Side-chain swaps in a minibinder against a radical SAM protein

The target is a bacterial radical SAM core domain-containing protein.

Target sequence: MLGAVLSKILEGIAMVHELGFWLEIVTLVIPGFNDSDEELRQIAKFLVSISPDIPWHVTAFHKDYKMTDPDNTPAETLMRAAQIGYDAGLHFVYTGNLPGMTGRYENTYCSGCGALLIERYGFAILQNRLRDGHCPDCGRAIPGVWKI

Starting binder sequence: MSAAEFVVDRFAELLGLDDLVEPVPAPPPDSPHVEGRFEVFRYRFRISDDDGDDTDVDLDIVVSDRPRKAALIAVLVPVRRRRR

In silico complex, binder last:
């Protein structure tokens, strides 16, 4: 089934990370297809096995007027998925495509001390406390592609 | 060879997808971890299993001209319904 093909995609992700490219993973959460806790946990643990610093985005599915199957992704589903990511050990997890509906799960927190670094509301950055890619409170370098 | 082409070639090699990679324009990524100006190339893979179920996997390849490294944002869309 999809297991062997999925395994190859996961190998490619690991390879890209090993080659030193910046990597972020986006999972489109589709109700009734990939929204089970076990599937989400497997994705998160795979990412942690590569690096807990890989940002993981869990984003909402919105059906259009012609869709006959999956419903829109509820906010509580994305919040549950994001918490699964944190519980698995990921340092940076984000909900997407439901601006203002998922609270703390739009923000960036320091992987060292837990400080709020970037406060977001959908697309808007309300506050960004990073100093040259570092946490202003504990000095930890935060992974990213920062302006030179 | 650009960083994006290199990454695409490596994925195509792993997946055996010689002629299914087709870049399409995509909006810039919404990530707090990436600063600077970049272009996004979305590559969509169509993968079929033995049961005839298709899965689309989106691979966004972000190219930054500072510091000239590709940033990769992959979209894992594991479900493509077979039509009823």
């Amino acid at each position: 089934m999809l297991g062997a093909v999925l395994s190859k995609i996961l190998e490619g992700i690991a390879m890209v990370h090993e080659l030193g490219f910046w990597l972020e993973i986006v999972t489109l959460v589709i109700p009734g297809f990939n929204d089970s806790d076990e599937e989400l946990r497997q994705i998160a643990k795979f990412l942690v096995s590569i690096s807990p610093d890989i940002p993981w985005h869990v984003t909402a599915f919105h059906k259009d007027y012609k869709m006959t199957d999956p419903d829109n992704t509820p906010a509580e589903t994305l919040m549950r998925a994001a918490q699964i990511g944190y519980d698995a050990g990921l340092h940076f997890v984000y909900t997407g495509n439901l601006p203002g509906m998922t609270g703390r799960y739009e923000n960036t927190y320091c992987s060292g001390c837990g400080a709020l670094l970037i406060e977001r509301y959908g697309f808007a950055i309300l506050q960004n406390r990073l100093r040259d890619g570092h946490c202003p409170d504990c000095g930890r370098a935060i992974p990213g592609v920062w302006k030179i | 060879m650009s960083a994006a082409e290199f990454v695409v070639d490596r994925f195509a090699e792993l997946l055996g997808l010689d002629d299914l990679v087709e870049p399409v324009p995509a909006p810039p990524p919404d990530s707090p971890h990436v600063e600077g100006r970049f272009e996004v190339f979305r590559y969509r893979f169509r993968i079929s299993d033995d049961d005839g179920d298709d899965t689309d996997v989106d691979l966004d390849i972000v190219v930054s001209d500072r510091p000239r490294k590709a940033a990769l944002i992959a979209v894992l869309v594991p479900v493509r319904r077979r039509r009823r």

All structures and effects on binding described here are predicted by computation, and none has been measured in an experiment.

Trial 1. The starting binder is the first parent, the design against which a trial is judged, and it receives two swaps: Asp30 to Pro and Ala71 to Thr. Asp30, in a loop, forms a salt bridge with target Arg120, while Ala71, in the third strand, only grazes target Trp22. The pair is predicted to be neutral, so the parent stays. Pro30 rests against target Phe123 and hydrogen bonds to Arg120 through its backbone, and Thr71 packs against Trp22. These contacts may offset the lost salt bridge and the contacts that binder Phe6 and Asp49 also give up.

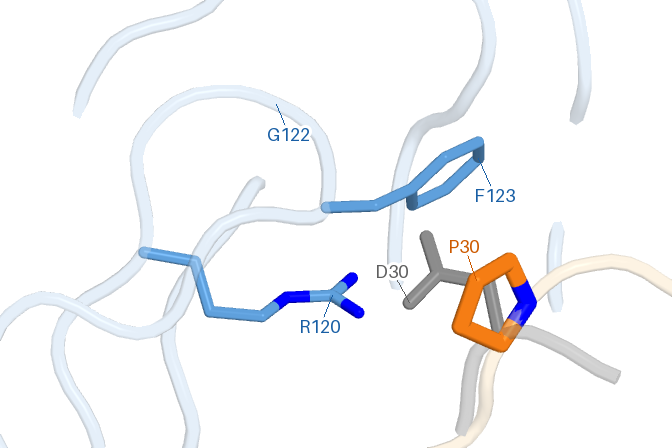
Binder Asp30 to Pro is shown near target Arg120 and Phe123, with the old side chain in gray, the new one in orange and target residues in blue. These views use one predicted model apiece and draw its polar contacts as dashes; the text goes by what most predictions agree on, which may be fewer bonds.

Trial 2. The binder's swaps are Leu14 to Ser, in the first helix, and Arg81 to Leu, in a loop. Leu14 lies against target Glu11, whereas Arg81 has no steady partner. Predicted binding hardly moves, and neither swap is kept. Ser14 touches target Met15 instead, and Leu81 finds no lasting contact. Target Leu19 trades binder Phe6 for Arg10, suggesting that the helix can rearrange its contacts at little cost.

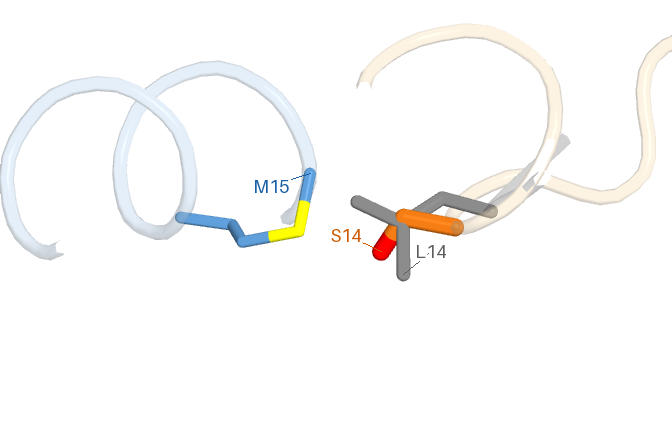
Binder Leu14 to Ser appears beside target Met15, with the old binder overlaid on the new pose.

Trial 3. Two swaps fall in the binder's third strand, Ala74 to Ile and Val77 to Ser. Ala74 only brushes target Glu24, Ile25 and Val26, and Val77 sits against target Leu28. Together they are predicted to boost binding, and this design becomes the parent. Ile74 packs against target Leu23 and Ile25, and its backbone hydrogen bonds to those of Glu24 and Val26, while Ser77 scarcely reaches Leu28. Isoleucine branches at its beta carbon, which favors an extended strand, and offers more nonpolar surface than alanine. That makes it a plausible source of the gain, although neither swap is tested alone.

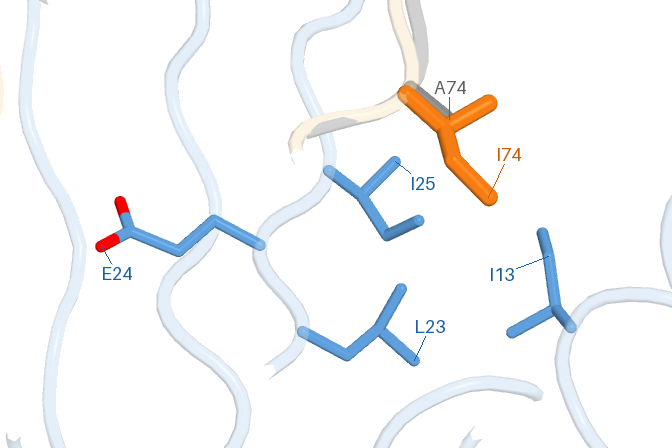
Binder Ala74 to Ile is shown with target Ile13, Leu23, Glu24 and Ile25.

Trial 4. Asp49 to His alters a residue in the binder's first strand that touches target Val5 in the current parent. The prediction is essentially unchanged, and Asp49 stays. His49 lies against target Met1 and Leu2 and hydrogen bonds to the Met1 backbone. Chain ends are often mobile, which may be why contacts at the very start of the target add so little.

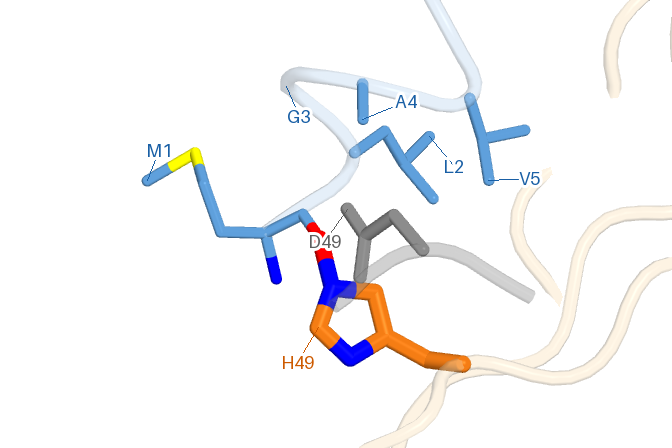
Binder Asp49 to His is drawn beside target residues Met1 through Val5.

Trial 5. Binder Pro32 to Ser comes with Leu76 to Pro. Pro32, in a loop, nestles against target Tyr94, Ile118 and Arg120. Leu76, in the third strand, touches target Ile9 and forms backbone hydrogen bonds with target Val26 and Leu28. The result is a poorer predicted binder and is discarded. It cannot be placed reliably on the target, so its contacts are unknown. Proline lacks the amide hydrogen used in strand pairing, making Pro76 a reasonable suspect, but Ser32 may contribute too.

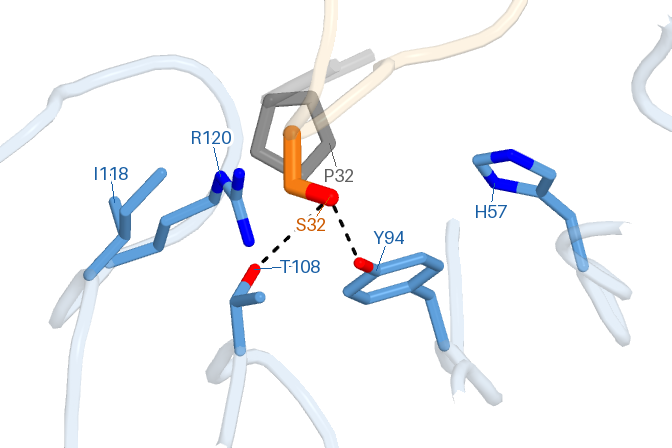
Binder Pro32 to Ser is shown with target residues including Tyr94, Ile118 and Arg120.

Trial 6. In the binder's first helix, Leu15 to Tyr replaces a side chain that lies across target Lys8 and Ile9. The swap is predicted to be neutral and is not adopted. Tyr15 still packs against Lys8 and adds a hydrogen bond to its backbone, but lets go of Ile9. Farther away, binder Arg81 gains a hydrogen bond to the backbone of target Phe33. The polar gains may simply balance the lost nonpolar packing.

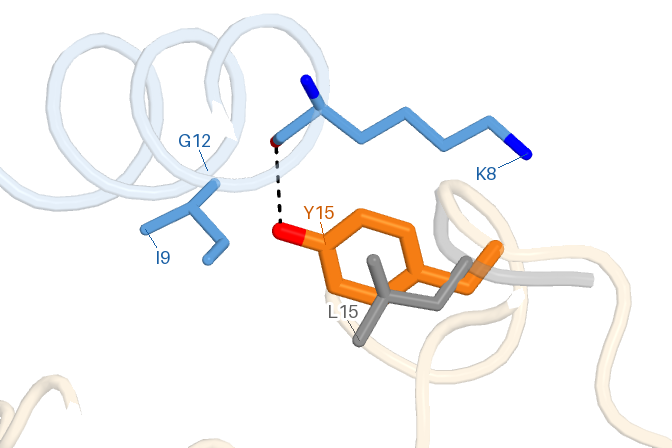
Target Lys8, Ile9 and Gly12 are drawn around binder Leu15 to Tyr.

Trial 7. Leu14 to Ala trims the binder's helix residue that leans on target Glu11. The design comes out level in the prediction, leaving the parent in place. Ala14 has no stable contact with the target. Because this swap comes alone, it suggests that leucine contributes little here, as one might expect of a nonpolar group beside a charged one.

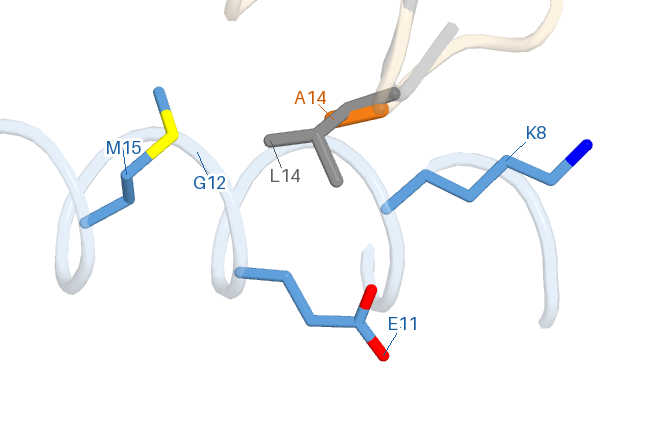
Binder Leu14 to Ala appears with target Lys8, Glu11, Gly12 and Met15.

Trial 8. The binder takes Phe11 to Ile in its first helix and Leu76 to Glu in its third strand. Phe11 covers target Gly12 and Val16, while Leu76 touches target Ile9 and pairs with the Val26 and Leu28 backbones. There is no clear predicted gain or loss, and both swaps are dropped. Ile11 meets target Phe21, and neighboring helix contacts shift or disappear. Glu76 touches target Leu2 in place of Ile9 but retains the backbone hydrogen bonds, which may explain why such a different side chain is tolerated in this pair.

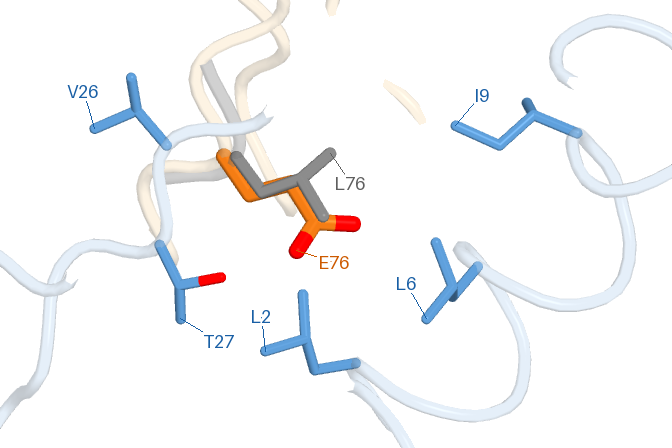
Binder Leu76 to Glu is shown among target Leu2, Leu6, Ile9, Val26 and Thr27.

Trial 9. Ala3 to Ile enlarges a residue early in the binder's first helix, where it touches target Phe21. Predicted binding stays about the same, so Ala3 is retained. Ile3 touches the same ring and reaches nothing new. Extra nonpolar bulk probably helps little unless it has more target surface to cover.

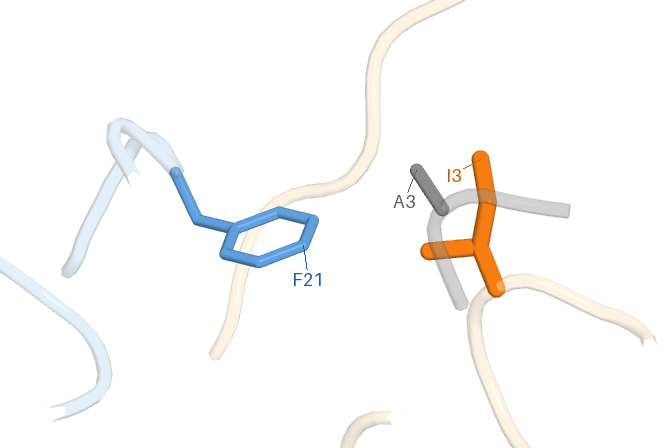
Binder Ala3 to Ile is drawn next to target Phe21.

Trial 10. Phe6 to Leu removes an aromatic ring that the binder's first helix sets against target Leu19. The effect is predicted to be neutral, and the parent stands. Leu6 makes no steady contact, and binder Glu35 also stops packing against target Lys147. The contact between Phe6 and Leu19 therefore seems dispensable.

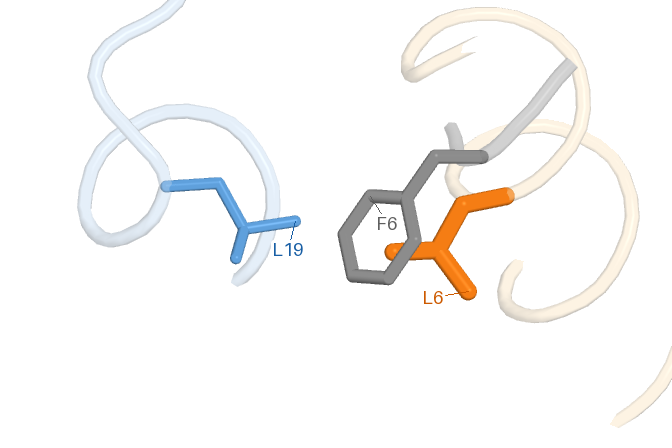
Binder Phe6 to Leu is shown beside target Leu19.

Trial 11. One binder loop receives both Asp30 to Ala and His33 to Glu. Asp30 forms a salt bridge with target Arg120 and touches target Phe123. His33 sits among target Trp22, Pro55, Phe92 and Tyr94, hydrogen bonding to Tyr94 and to the backbones of target Pro143 and Val145. The pair is predicted to be deleterious and is rejected. No dependable bound structure emerges to show new contacts. A charged glutamate probably suits this largely aromatic pocket less well than a histidine ring does. Trial 1 gives up the Asp30 salt bridge without a predicted loss, which also points toward position 33, though it does not clear Ala30.

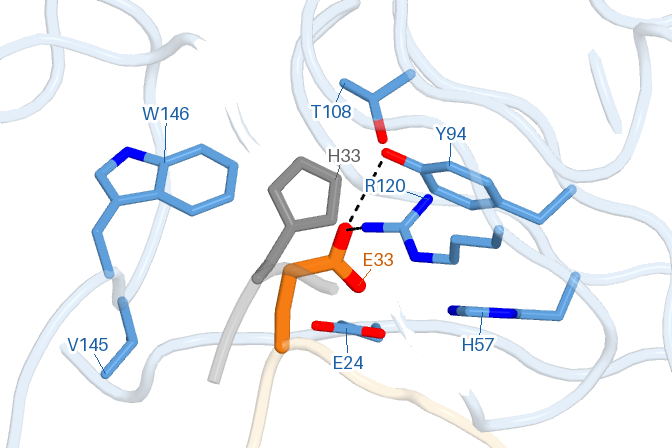
Binder His33 to Glu appears with target residues including Glu24, Tyr94, Val145 and Trp146.

Trial 12. Phe6 to Tyr adds a hydroxyl to the binder ring that rests on target Leu19. The design is neither a better nor a poorer predicted binder, and Phe6 remains. Tyr6 has no persistent partner, and binder Ala70 loses touch with target Phe21. As with leucine in trial 10, the Leu19 contact disappears at no evident cost, so position 6 looks peripheral.

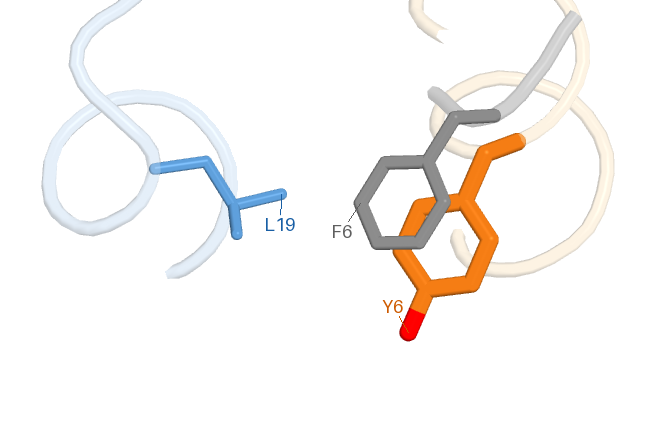
Target Leu19 is drawn with binder Phe6 to Tyr.

Trial 13. In the binder's third strand, Pro78 to Lys changes a residue that packs against target Ile30. The prediction shows no real difference, and the swap is set aside. Lys78 touches Ile30 as well. The hydrocarbon stretch of lysine may stand in for the proline ring, while its charge finds no partner on the target.

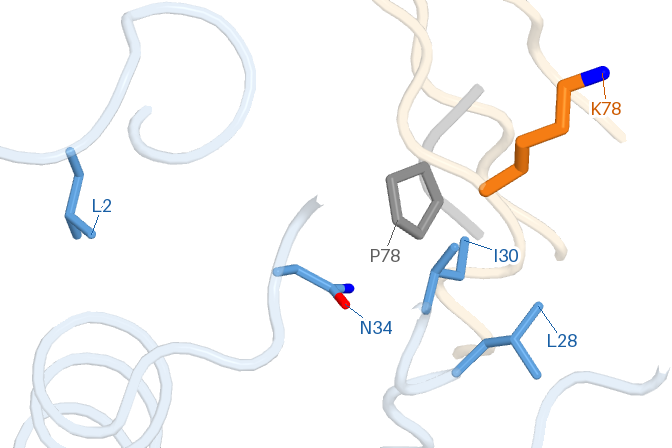
Binder Pro78 to Lys is shown with target Leu2, Leu28, Ile30 and Asn34.

Trial 14. Leu76 to Ile moves the branch point of a side chain in the binder's third strand. Leu76 touches target Ile9 and hydrogen bonds, backbone to backbone, with target Val26 and Leu28. This design comes out ahead in the prediction and becomes the parent. Ile76 has the same partners, and binder Ala3 loses its contact with target Phe21, so the contacts do not explain the gain. Isoleucine's preference for strands may steady the pairing. That would fit the tolerated glutamate of trial 8, which preserves the pairing, and the proline of trial 5, which cannot fully support it.

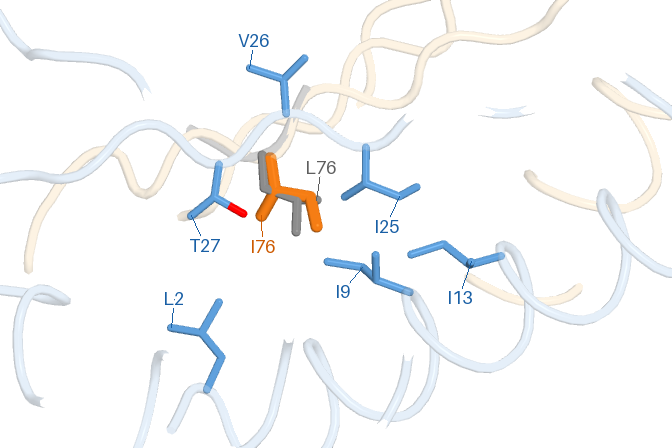
Binder Leu76 to Ile is drawn among target residues including Ile9, Ile13, Ile25 and Val26.

Trial 15. Pro32 to Ala replaces a rigid binder loop residue lying against target Tyr94 and Arg120. The swap is predicted to be beneficial and is carried into the parent. Ala32 still touches Tyr94, and its backbone hydrogen bonds to target Glu24 and Arg120. Binder Asp30 leaves Arg120 and Phe123 to pack against target His57 and hydrogen bond to target Thr59. Meanwhile, Glu24 trades its hydrogen bond with binder Ser31 for one with the backbone of binder His33. Removing the proline ring supplies an amide hydrogen and loosens the backbone, which probably lets the loop settle more favorably. Serine could do likewise, but in trial 5 any benefit may be hidden by Pro76.

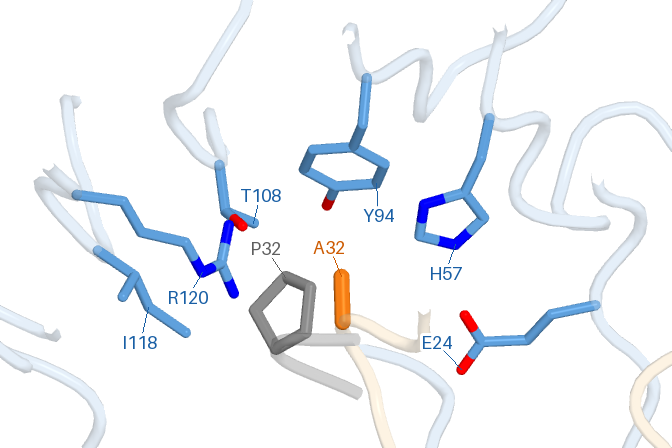
Binder Pro32 to Ala appears with target residues including Glu24, His57, Tyr94 and Arg120.

Trial 16. Ala70 to Pro falls early in the binder's third strand, where alanine makes only glancing contact with target Phe21 and Trp22. The outcome is a large predicted loss, and Ala70 stays. Pro70 packs against Phe21 and forms a backbone hydrogen bond with Trp22. Binder Ala3 also regains Phe21, while binder Asp30 loses its hydrogen bond to target Thr59. These changes do not readily account for so steep a drop, though proline's restricted backbone may strain the strand.

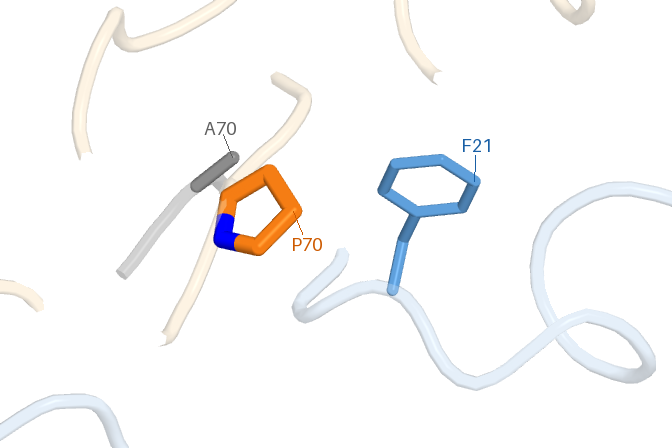
Binder Ala70 to Pro is shown next to target Phe21.

Trial 17. Binder Arg66 to His, in a loop, accompanies Leu72 to Met, in the third strand. Arg66 shares a backbone hydrogen bond with target Ile148, while Leu72 touches target Val16 and pairs with the backbones of target Trp22 and Glu24. The design comes out behind in the prediction and is not kept. His66 loses the Ile148 bond and rests on target Val145. Met72 retains leucine's contacts and, along with binder Ala70, packs against target Phe21. Either the lost bond or the cost of ordering a flexible methionine could be responsible.

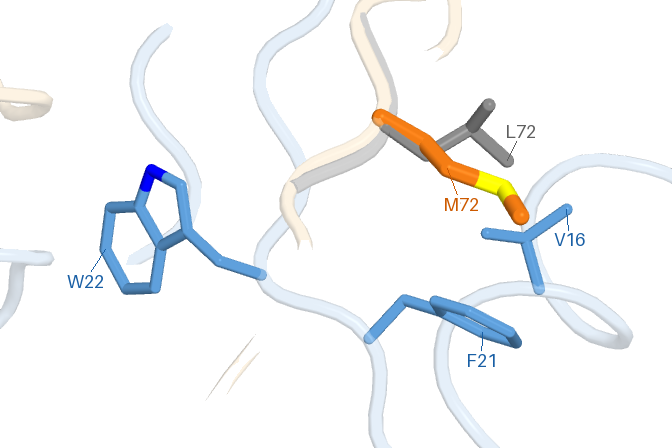
Binder Leu72 to Met is drawn with target Val16, Phe21 and Trp22.

Trial 18. Leu72 to Met is now paired with Glu35 to Val, in a binder loop. Leu72 again starts out against target Val16, paired with Trp22 and Glu24. Glu35 packs against target Trp146 and Lys147 and hydrogen bonds to target Asn128 and the backbones of Val145 and Lys147. The combination is predicted to diminish binding sharply, so the parent is retained. Val35 keeps the Val145 bond and Trp146 packing but loses Asn128 and Lys147. Met72 and Ala70 behave as in trial 17, and binder Val34 gains contact with Val145. The steeper loss suggests that glutamate's polar side chain matters, although Met72 is never tested alone and may share the blame.

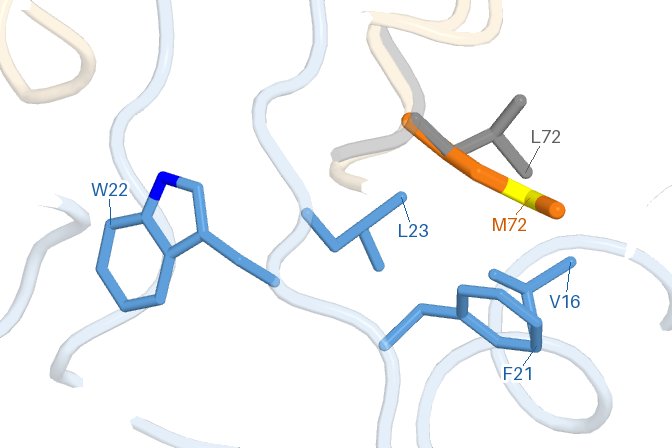
Binder Leu72 to Met is shown with target Val16, Phe21, Trp22 and Leu23.

The best design overall is the one from trial 15, carrying Pro32 to Ala, Ala74 to Ile, Leu76 to Ile and Val77 to Ser. It is a far better predicted binder than the start, and its interface is modelled with confidence.

Final binder sequence: MSAAEFVVDRFAELLGLDDLVEPVPAPPPDSAHVEGRFEVFRYRFRISDDDGDDTDVDLDIVVSDRPRKAALIIVISPVRRRRR

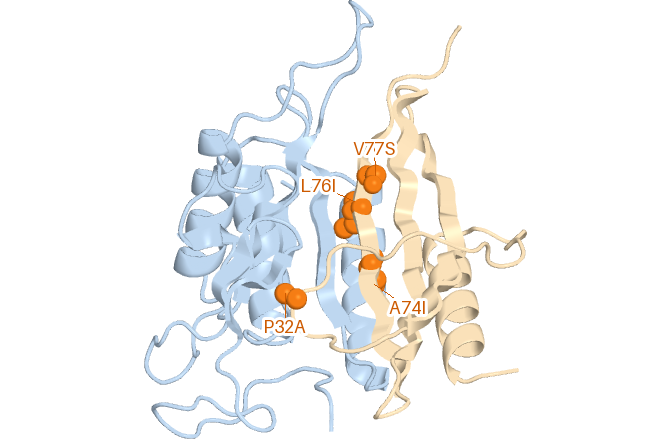
The whole final complex shows the target in pale blue and the binder in pale orange, with side chains that differ from the start as orange spheres.

Against this target, the predictions favor a binder strand that pairs with the target backbone from Trp22 to Leu28 through binder positions 72, 74 and 76. Nonpolar side chains there cover target Ile9, Ile13, Val16, Leu23 and Ile25. The favored set is leucine at 72 and isoleucine at 74 and 76, with the caveat that Ile74 arrives together with Ser77.

They also favor a binder loop with alanine at 32, whose backbone is free to hydrogen bond, histidine at 33 in the aromatic pocket, and glutamate at 35 reaching target Asn128 and Lys147. The evidence for His33 and Glu35 comes from paired swaps. The binder's first helix is more forgiving, and none of the swaps tried there shifts predicted binding appreciably.

The predictions argue against proline at binder position 70 and, less certainly, against proline at 76, methionine at 72, histidine at 66, glutamate at 33 and valine at 35. Added contacts alone do not ensure a predicted gain, and the favored side chains are those that appear to support the backbone hydrogen bonds of the strand and the loop.